# Fitting an antibody Fv to a charged surface on a DUF6916 protein

The site on this Pseudoalteromonas DUF6916 domain-containing protein mixes lysines and carboxylates with a glycine-rich stretch of backbone. A binder must compensate for the water it displaces from these groups while accommodating charges of both signs. All structures and binding outcomes described here are computed predictions, not measurements.

Target sequence: MEKFNYDNLLGIVGSKAKVSAEQGGTELTIDAVERTSLHGNQWDAFCVVMKGSEDCPLMQGTYTLKHDAFDSVELLISPNSSTEYEIHVSRKIAN

Starting Fv: VH: QVQLVQSGAEVKKPGSSVKVSCKAFGGSINNFAISWVRQAPGQGLEWMGRIVPLRGTTNYAQKFQGRVTLIADKSTNTAYMELSSLRSEDTAVYYCAGLYNTLPLELIEIWGQGTMVTVSS VL: DIQMTQSPSSLSASVGDRVTITCRASQGIQFSLAWYQQKPEKAPKSLIYAADFLLSGVPSRFSGSGSGTDFTLTISSLQPEDFATYYCQQYDDFPRTFGGGTKVEIK

HC and LC mark the binder's heavy and light chains, and residues without a prefix belong to the target. Numbering is sequential along each chain. Each mutant is compared with the parent sequence, the best design up to that point, which stays unchanged unless stated.

## 1. LC Tyr49 to Glu

Framework residue LC Tyr49 rests against target Gly25 and hydrogen-bonds to its backbone. Glutamate renders the binder less adherent in the prediction. It makes no lasting contact, and LC Tyr91 loses its hydrogen bond to Glu27. A flat ring probably covers glycine better than a carboxylate does.

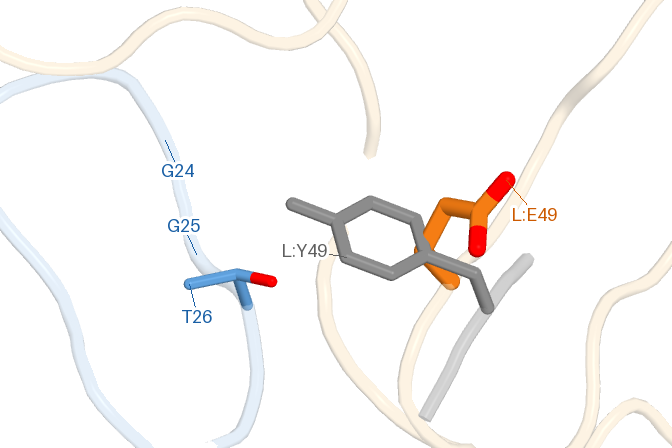
LC Tyr49 (gray) to Glu (orange), with target Gly24, Gly25 and Thr26 (blue). Only one of the repeated predictions is pictured each time, with dashes for its possible hydrogen bonds; only those that persist from model to model count as bonds in the text.

## 2. LC Ala50 to His and LC Phe53 to Gln

In CDR-L2, the LC Ala50 backbone hydrogen-bonds to Lys18, while LC Phe53 touches Lys18 and Gly25. The double mutant is predicted to lose affinity. No reliable binding geometry emerges, so the contacts cannot explain the loss.

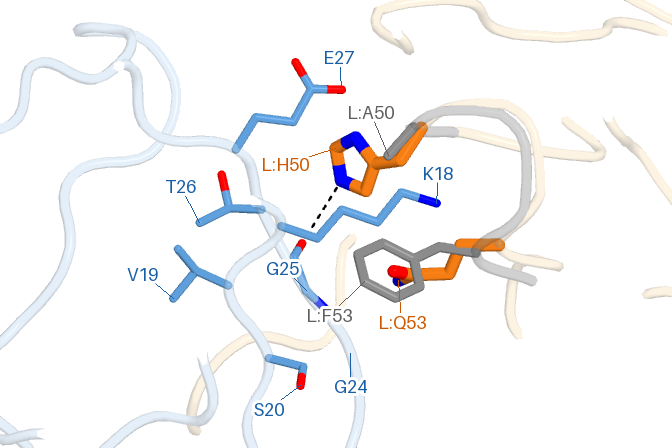
LC Ala50 to His and LC Phe53 to Gln, near target Lys18, Gly25 and Glu27.

## 3. LC Ala50 to Leu

LC Ala50 offers only its backbone hydrogen bond to Lys18. With leucine, modelled recognition is better, and this mutant becomes the parent sequence. Leucine keeps the bond and reaches Gly25, Thr26 and Glu27. Filling this space apparently outweighs the loss of LC Tyr91's contacts with Glu27.

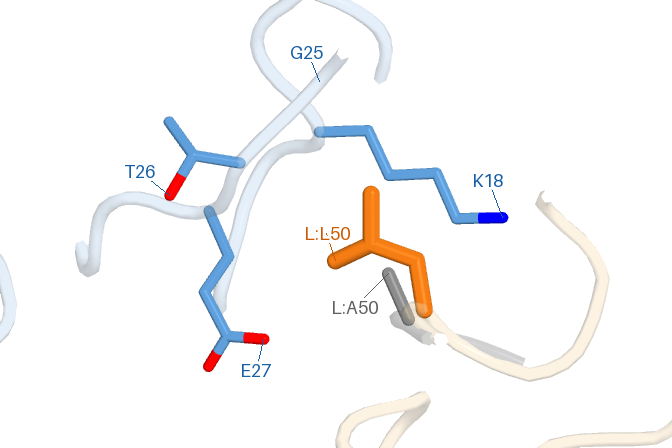
LC Ala50 to Leu, with target Lys18, Gly25, Thr26 and Glu27.

## 4. HC Thr57 to Tyr and LC Ser32 to Glu

HC Thr57 hydrogen-bonds to Glu54, and LC Ser32 to both Lys16 and Glu27. Introduced together, these mutations greatly loosen predicted binding. The Fv cannot be placed with confidence. Either larger side chain may disrupt a site suited to a compact hydroxyl residue.

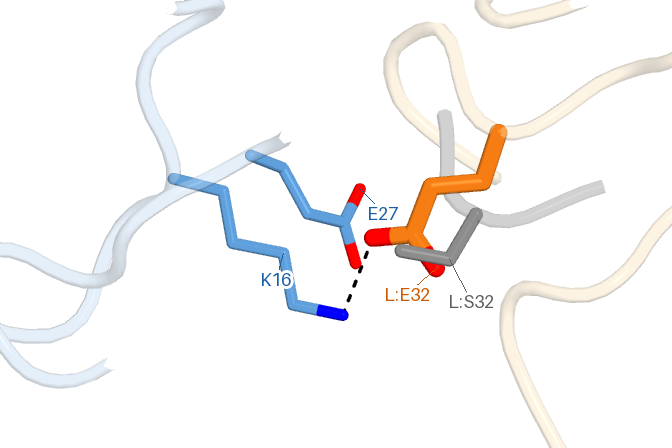
LC Ser32 to Glu, with target Lys16 and Glu27.

## 5. LC Phe31 to Met

In CDR-L1, LC Phe31 lies across Lys16, Ala17, Lys18 and Glu27. The prediction classifies methionine as affinity-reducing. It retains all but the Glu27 contact, and elsewhere the HC Arg55 salt bridge to Glu54 disappears. A flexible chain probably covers this strand surface less fully than a ring.

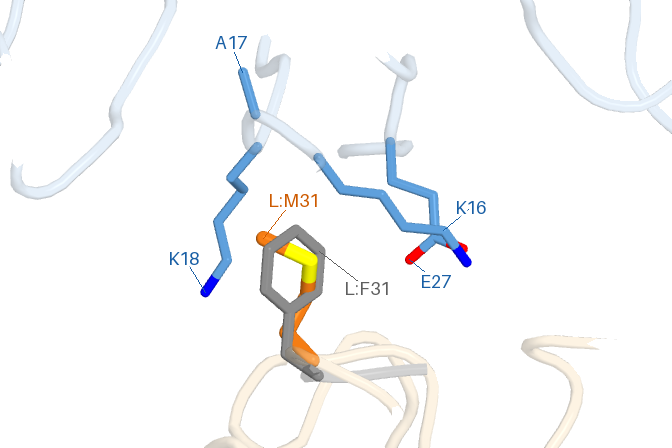
LC Phe31 to Met, with target Lys16, Ala17, Lys18 and Glu27.

## 6. HC Leu103 to Arg and LC Asp92 to Leu

HC Leu103 contacts Met59, and LC Asp92 forms a salt bridge with Lys16. Given both mutations, binding is expected to be sharply diminished. Each new residue touches the same partner, but Lys16 loses the salt bridge and its hydrogen bond to LC Ser32. An unsatisfied lysine charge is a plausible cause, although the arginine may contribute.

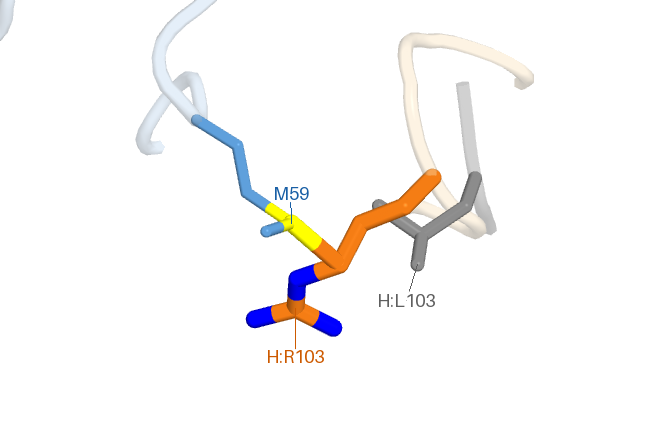
HC Leu103 to Arg, with target Met59.

## 7. HC Arg55 to Leu and LC Phe31 to Leu

HC Arg55 pairs with Glu54, while LC Phe31 covers Lys16 through Lys18 and Glu27. The two leucines render the modelled binder far less adherent. No dependable complex results. Removing a charge pair and removing an aromatic face could each be costly.

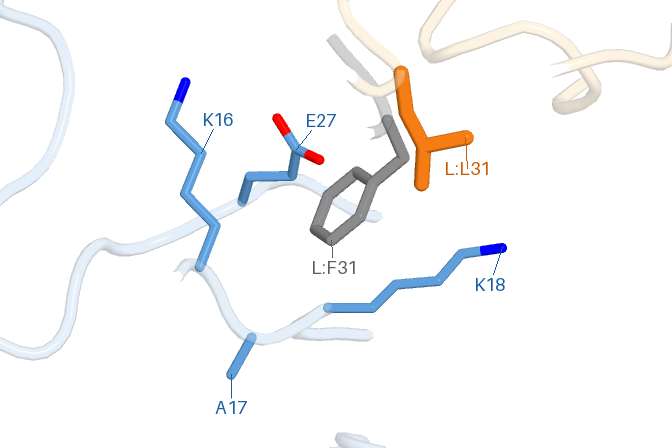
LC Phe31 to Leu, with target Lys16, Ala17, Lys18 and Glu27.

## 8. LC Phe31 to Gln

Here a polar amide replaces the LC Phe31 ring over Lys16, Ala17, Lys18 and Glu27. The mutant is predicted to lose much affinity, and its position on the target is uncertain. Methionine's milder penalty suggests that this patch, including the lysines' hydrocarbon stems, prefers a nonpolar cover.

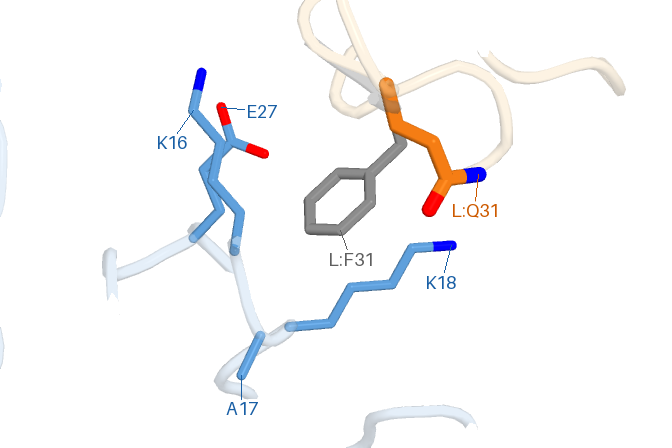
LC Phe31 to Gln, with target Lys16, Ala17, Lys18 and Glu27.

## 9. HC Ala33 to Gln and LC Tyr49 to Asn

HC Ala33 sits against Asp55, and LC Tyr49 engages Gly25. In this mutant, computed recognition is far poorer. Without a trustworthy arrangement of the complex, crowding at Asp55 and lost reach toward Gly25 both remain conjectures.

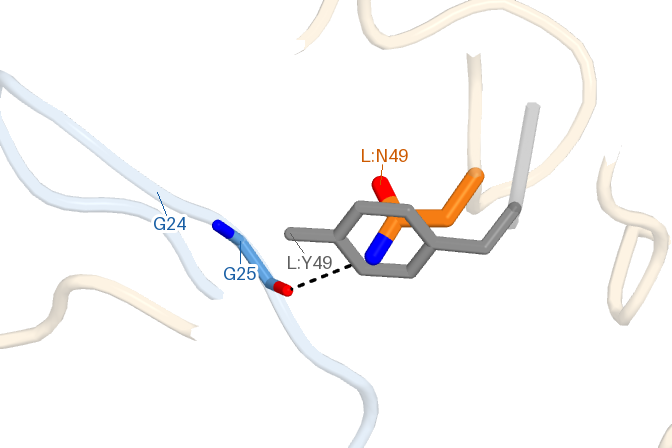
LC Tyr49 to Asn, with target Gly24 and Gly25.

## 10. HC Glu106 to Asp and LC Leu50 to Ala

HC Glu106 touches Gln23, and LC Leu50 contacts Gly25 through Glu27. Built into the parent sequence, the two shorter residues greatly loosen predicted binding. Aspartate only grazes Gln23, and alanine keeps just the backbone bond to Lys18, although LC Tyr91 regains contact with Glu27. This agrees with mutant 3, but the aspartate's share is unresolved.

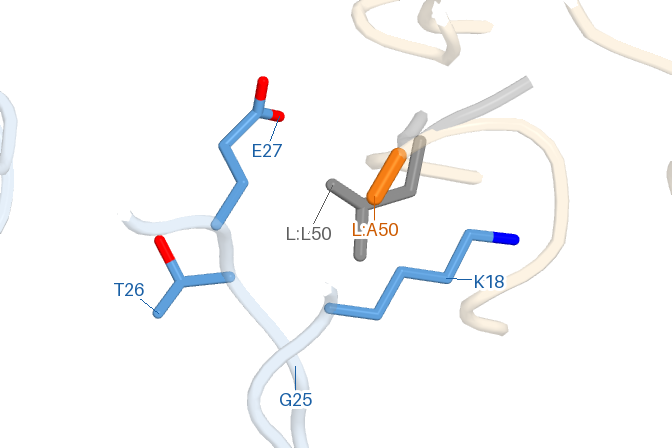
LC Leu50 to Ala, with target Lys18, Gly25, Thr26 and Glu27.

## 11. HC Leu99 to Ile and LC Arg96 to Ile

HC Leu99 brushes Asp55, which forms a salt bridge with LC Arg96. The computed classification is affinity-reducing. Neither isoleucine holds a steady contact, and the heavy chain loses contacts with Glu54 and Cys56, though LC Phe53 gains Ser20 and Gly25. The missing charge pair may matter, but neither mutation is tested alone.

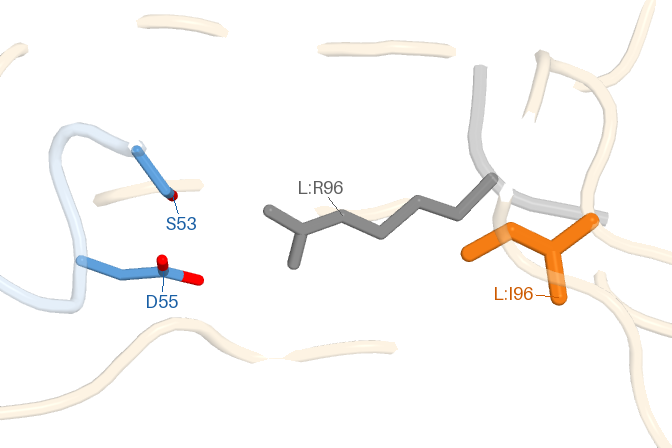
LC Arg96 to Ile, with target Ser53 and Asp55.

## 12. HC Glu106 to Arg

In CDR-H3, HC Glu106 leans on Gln23 without hydrogen bonding. Given arginine, binding is expected to improve, and the mutation joins the parent sequence. Arginine keeps the contact and adds a hydrogen bond to Gln23, probably because its long side chain brings donors within reach.

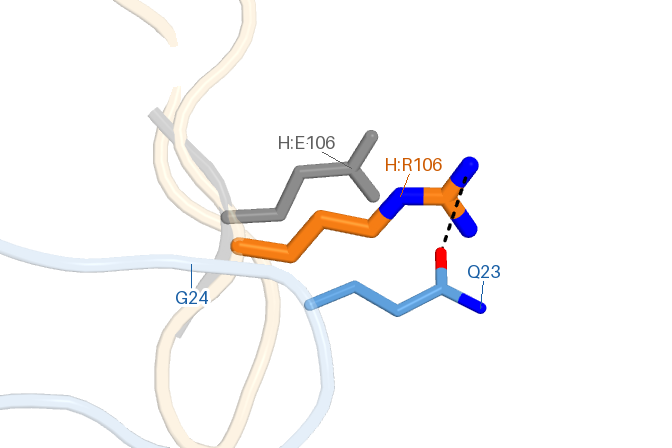
HC Glu106 to Arg, with target Gln23 and Gly24.

## 13. LC Gln30 to Glu

LC Gln30 touches Ser15 and Lys16 and hydrogen-bonds to the Lys16 backbone. Glutamate leaves the modelled binder about as adherent as before and is not retained. It loses Ser15 but preserves both Lys16 interactions, which may explain the tolerance.

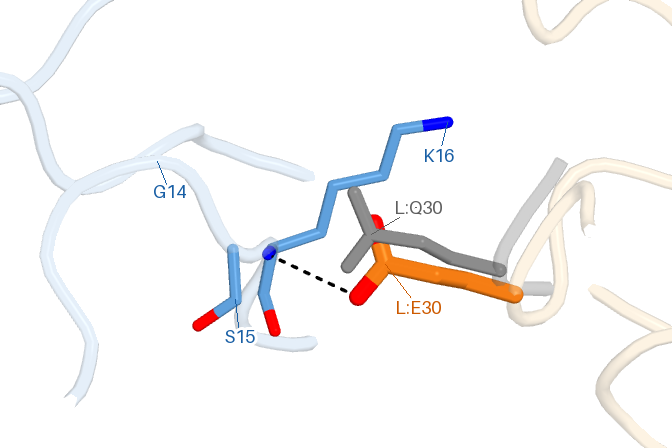
LC Gln30 to Glu, with target Gly14, Ser15 and Lys16.

## 14. LC Ile29 to Pro and LC Gln30 to Glu

LC Ile29 scarcely reaches Lys16, whose backbone bonds to LC Gln30. This mutant is predicted to lose affinity. The proline backbone gains a hydrogen bond to Lys16, while the glutamate only touches that residue. Since glutamate alone is neutral, proline probably distorts the loop, by itself or through the combination.

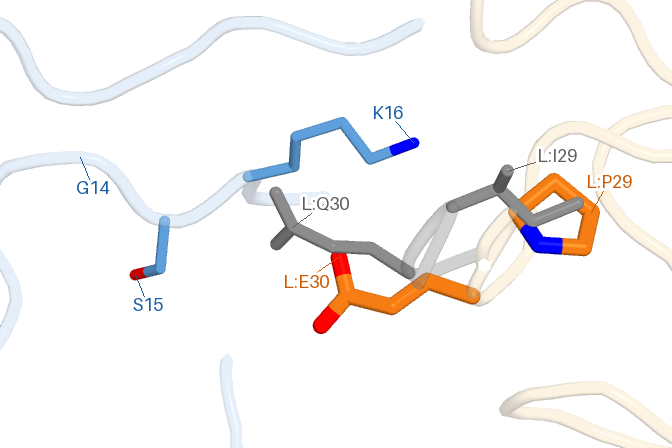
LC Ile29 to Pro and LC Gln30 to Glu, with target Gly14, Ser15 and Lys16.

## 15. HC Ala33 to His and LC Ser32 to Glu

HC Ala33 abuts Asp55, and LC Ser32 links Lys16 and Glu27. In this mutant, predicted recognition is much poorer. Histidine hydrogen-bonds to Asp55, but HC Arg50 loses its salt bridge there. Glutamate pairs with Lys16 but lies close to the like-charged Glu27. Either new interaction may cost more than it returns.

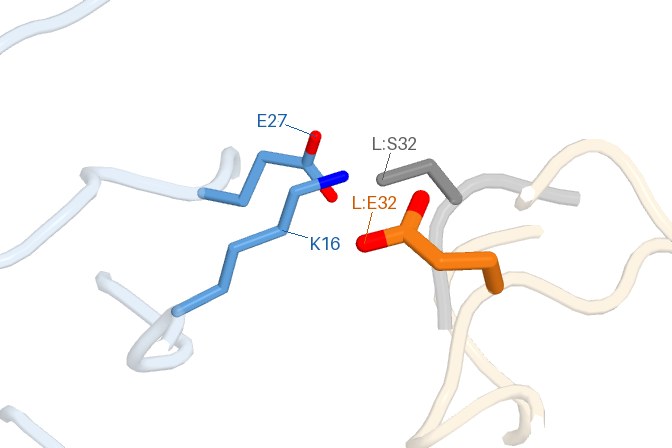
LC Ser32 to Glu, with target Lys16 and Glu27.

## 16. HC Leu54 to Ala and LC Phe53 to Glu

HC Leu54 has no persistent target contact, and LC Phe53 now rests on Gly24. Engineered into the parent sequence, the mutations tighten predicted binding, and both are kept. Alanine makes no steady contact either, and glutamate only skims Lys18. However, HC Leu105 gains Ala21, LC Leu50 packs against Lys18, and LC Gln30 bonds to the Gly14 backbone. The benefit may be indirect and cannot be assigned to either mutation.

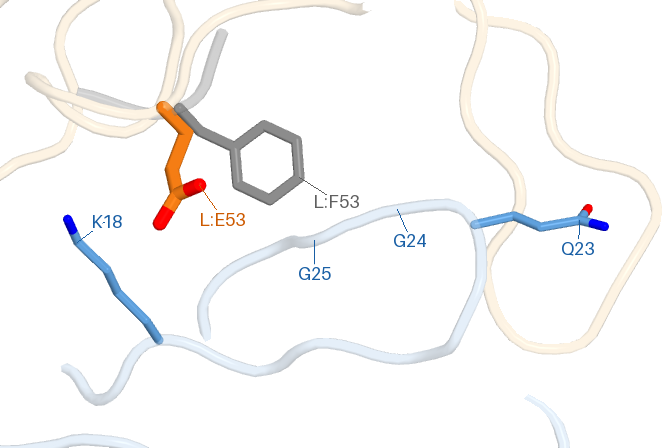
LC Phe53 to Glu, with target Lys18, Gln23, Gly24 and Gly25.

## 17. LC Phe31 to Pro

LC Phe31 still spans Lys16, Ala17, Lys18 and Glu27. The prediction classifies proline as strongly affinity-reducing. The Ala17 contact disappears, as do the hydrogen bonds from LC Gln30 to Gly14 and HC Leu105 to Gly24, although LC Glu53 gains a salt bridge with Lys18. Proline probably both reduces coverage and constrains the loop.

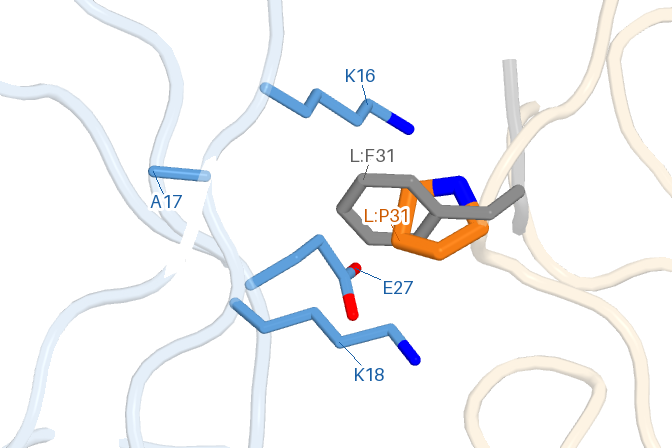
LC Phe31 to Pro, with target Lys16, Ala17, Lys18 and Glu27.

## The resulting design and the site's preferences

The best design is mutant 16, which carries LC Ala50 to Leu, HC Glu106 to Arg, HC Leu54 to Ala and LC Phe53 to Glu. Its predicted binding is far better than that of the starting Fv, and its interface is modelled with confidence.

Final Fv: VH: QVQLVQSGAEVKKPGSSVKVSCKAFGGSINNFAISWVRQAPGQGLEWMGRIVPARGTTNYAQKFQGRVTLIADKSTNTAYMELSSLRSEDTAVYYCAGLYNTLPLRLIEIWGQGTMVTVSS VL: DIQMTQSPSSLSASVGDRVTITCRASQGIQFSLAWYQQKPEKAPKSLIYLADELLSGVPSRFSGSGSGTDFTLTISSLQPEDFATYYCQQYDDFPRTFGGGTKVEIK

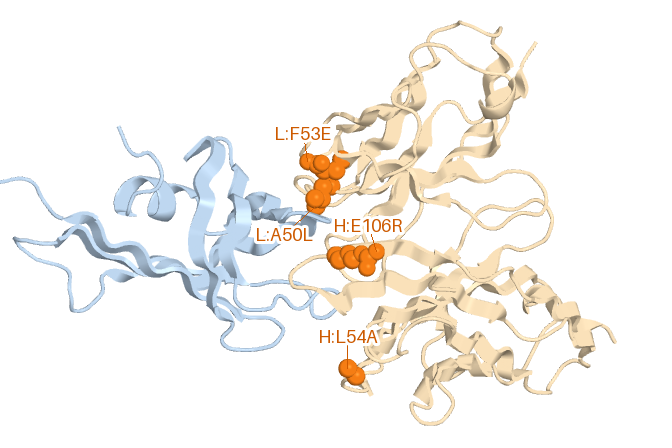
The final complex, with the target pale blue, the binder pale orange and side chains that differ from the start as orange spheres.

Over the target's strands, the predictions favor broad, largely nonpolar side chains: aromatic rings at LC Phe31 and LC Tyr49, and a branched aliphatic at LC Leu50. HC Leu105 also packs extensively, including against Leu58 and Tyr63, although no mutant tests it.

Around this packing, they favor matched polar partners. Lys16 takes acidic LC Asp92 and shares the small hydroxyl of LC Ser32 with Glu27, while Lys18 pairs with LC Asp52. The acidic Glu54 and Asp55 meet HC Arg55, HC Arg50 and LC Arg96, and Gln23 suits the long donor HC Arg106.

The predictions disfavor replacing the ring of LC Phe31 or LC Tyr49 and placing proline at the tested CDR-L1 positions. On the less direct evidence of double mutants, they also argue against removing salt bridges, enlarging HC Ala33 or putting a carboxylate beside Glu27.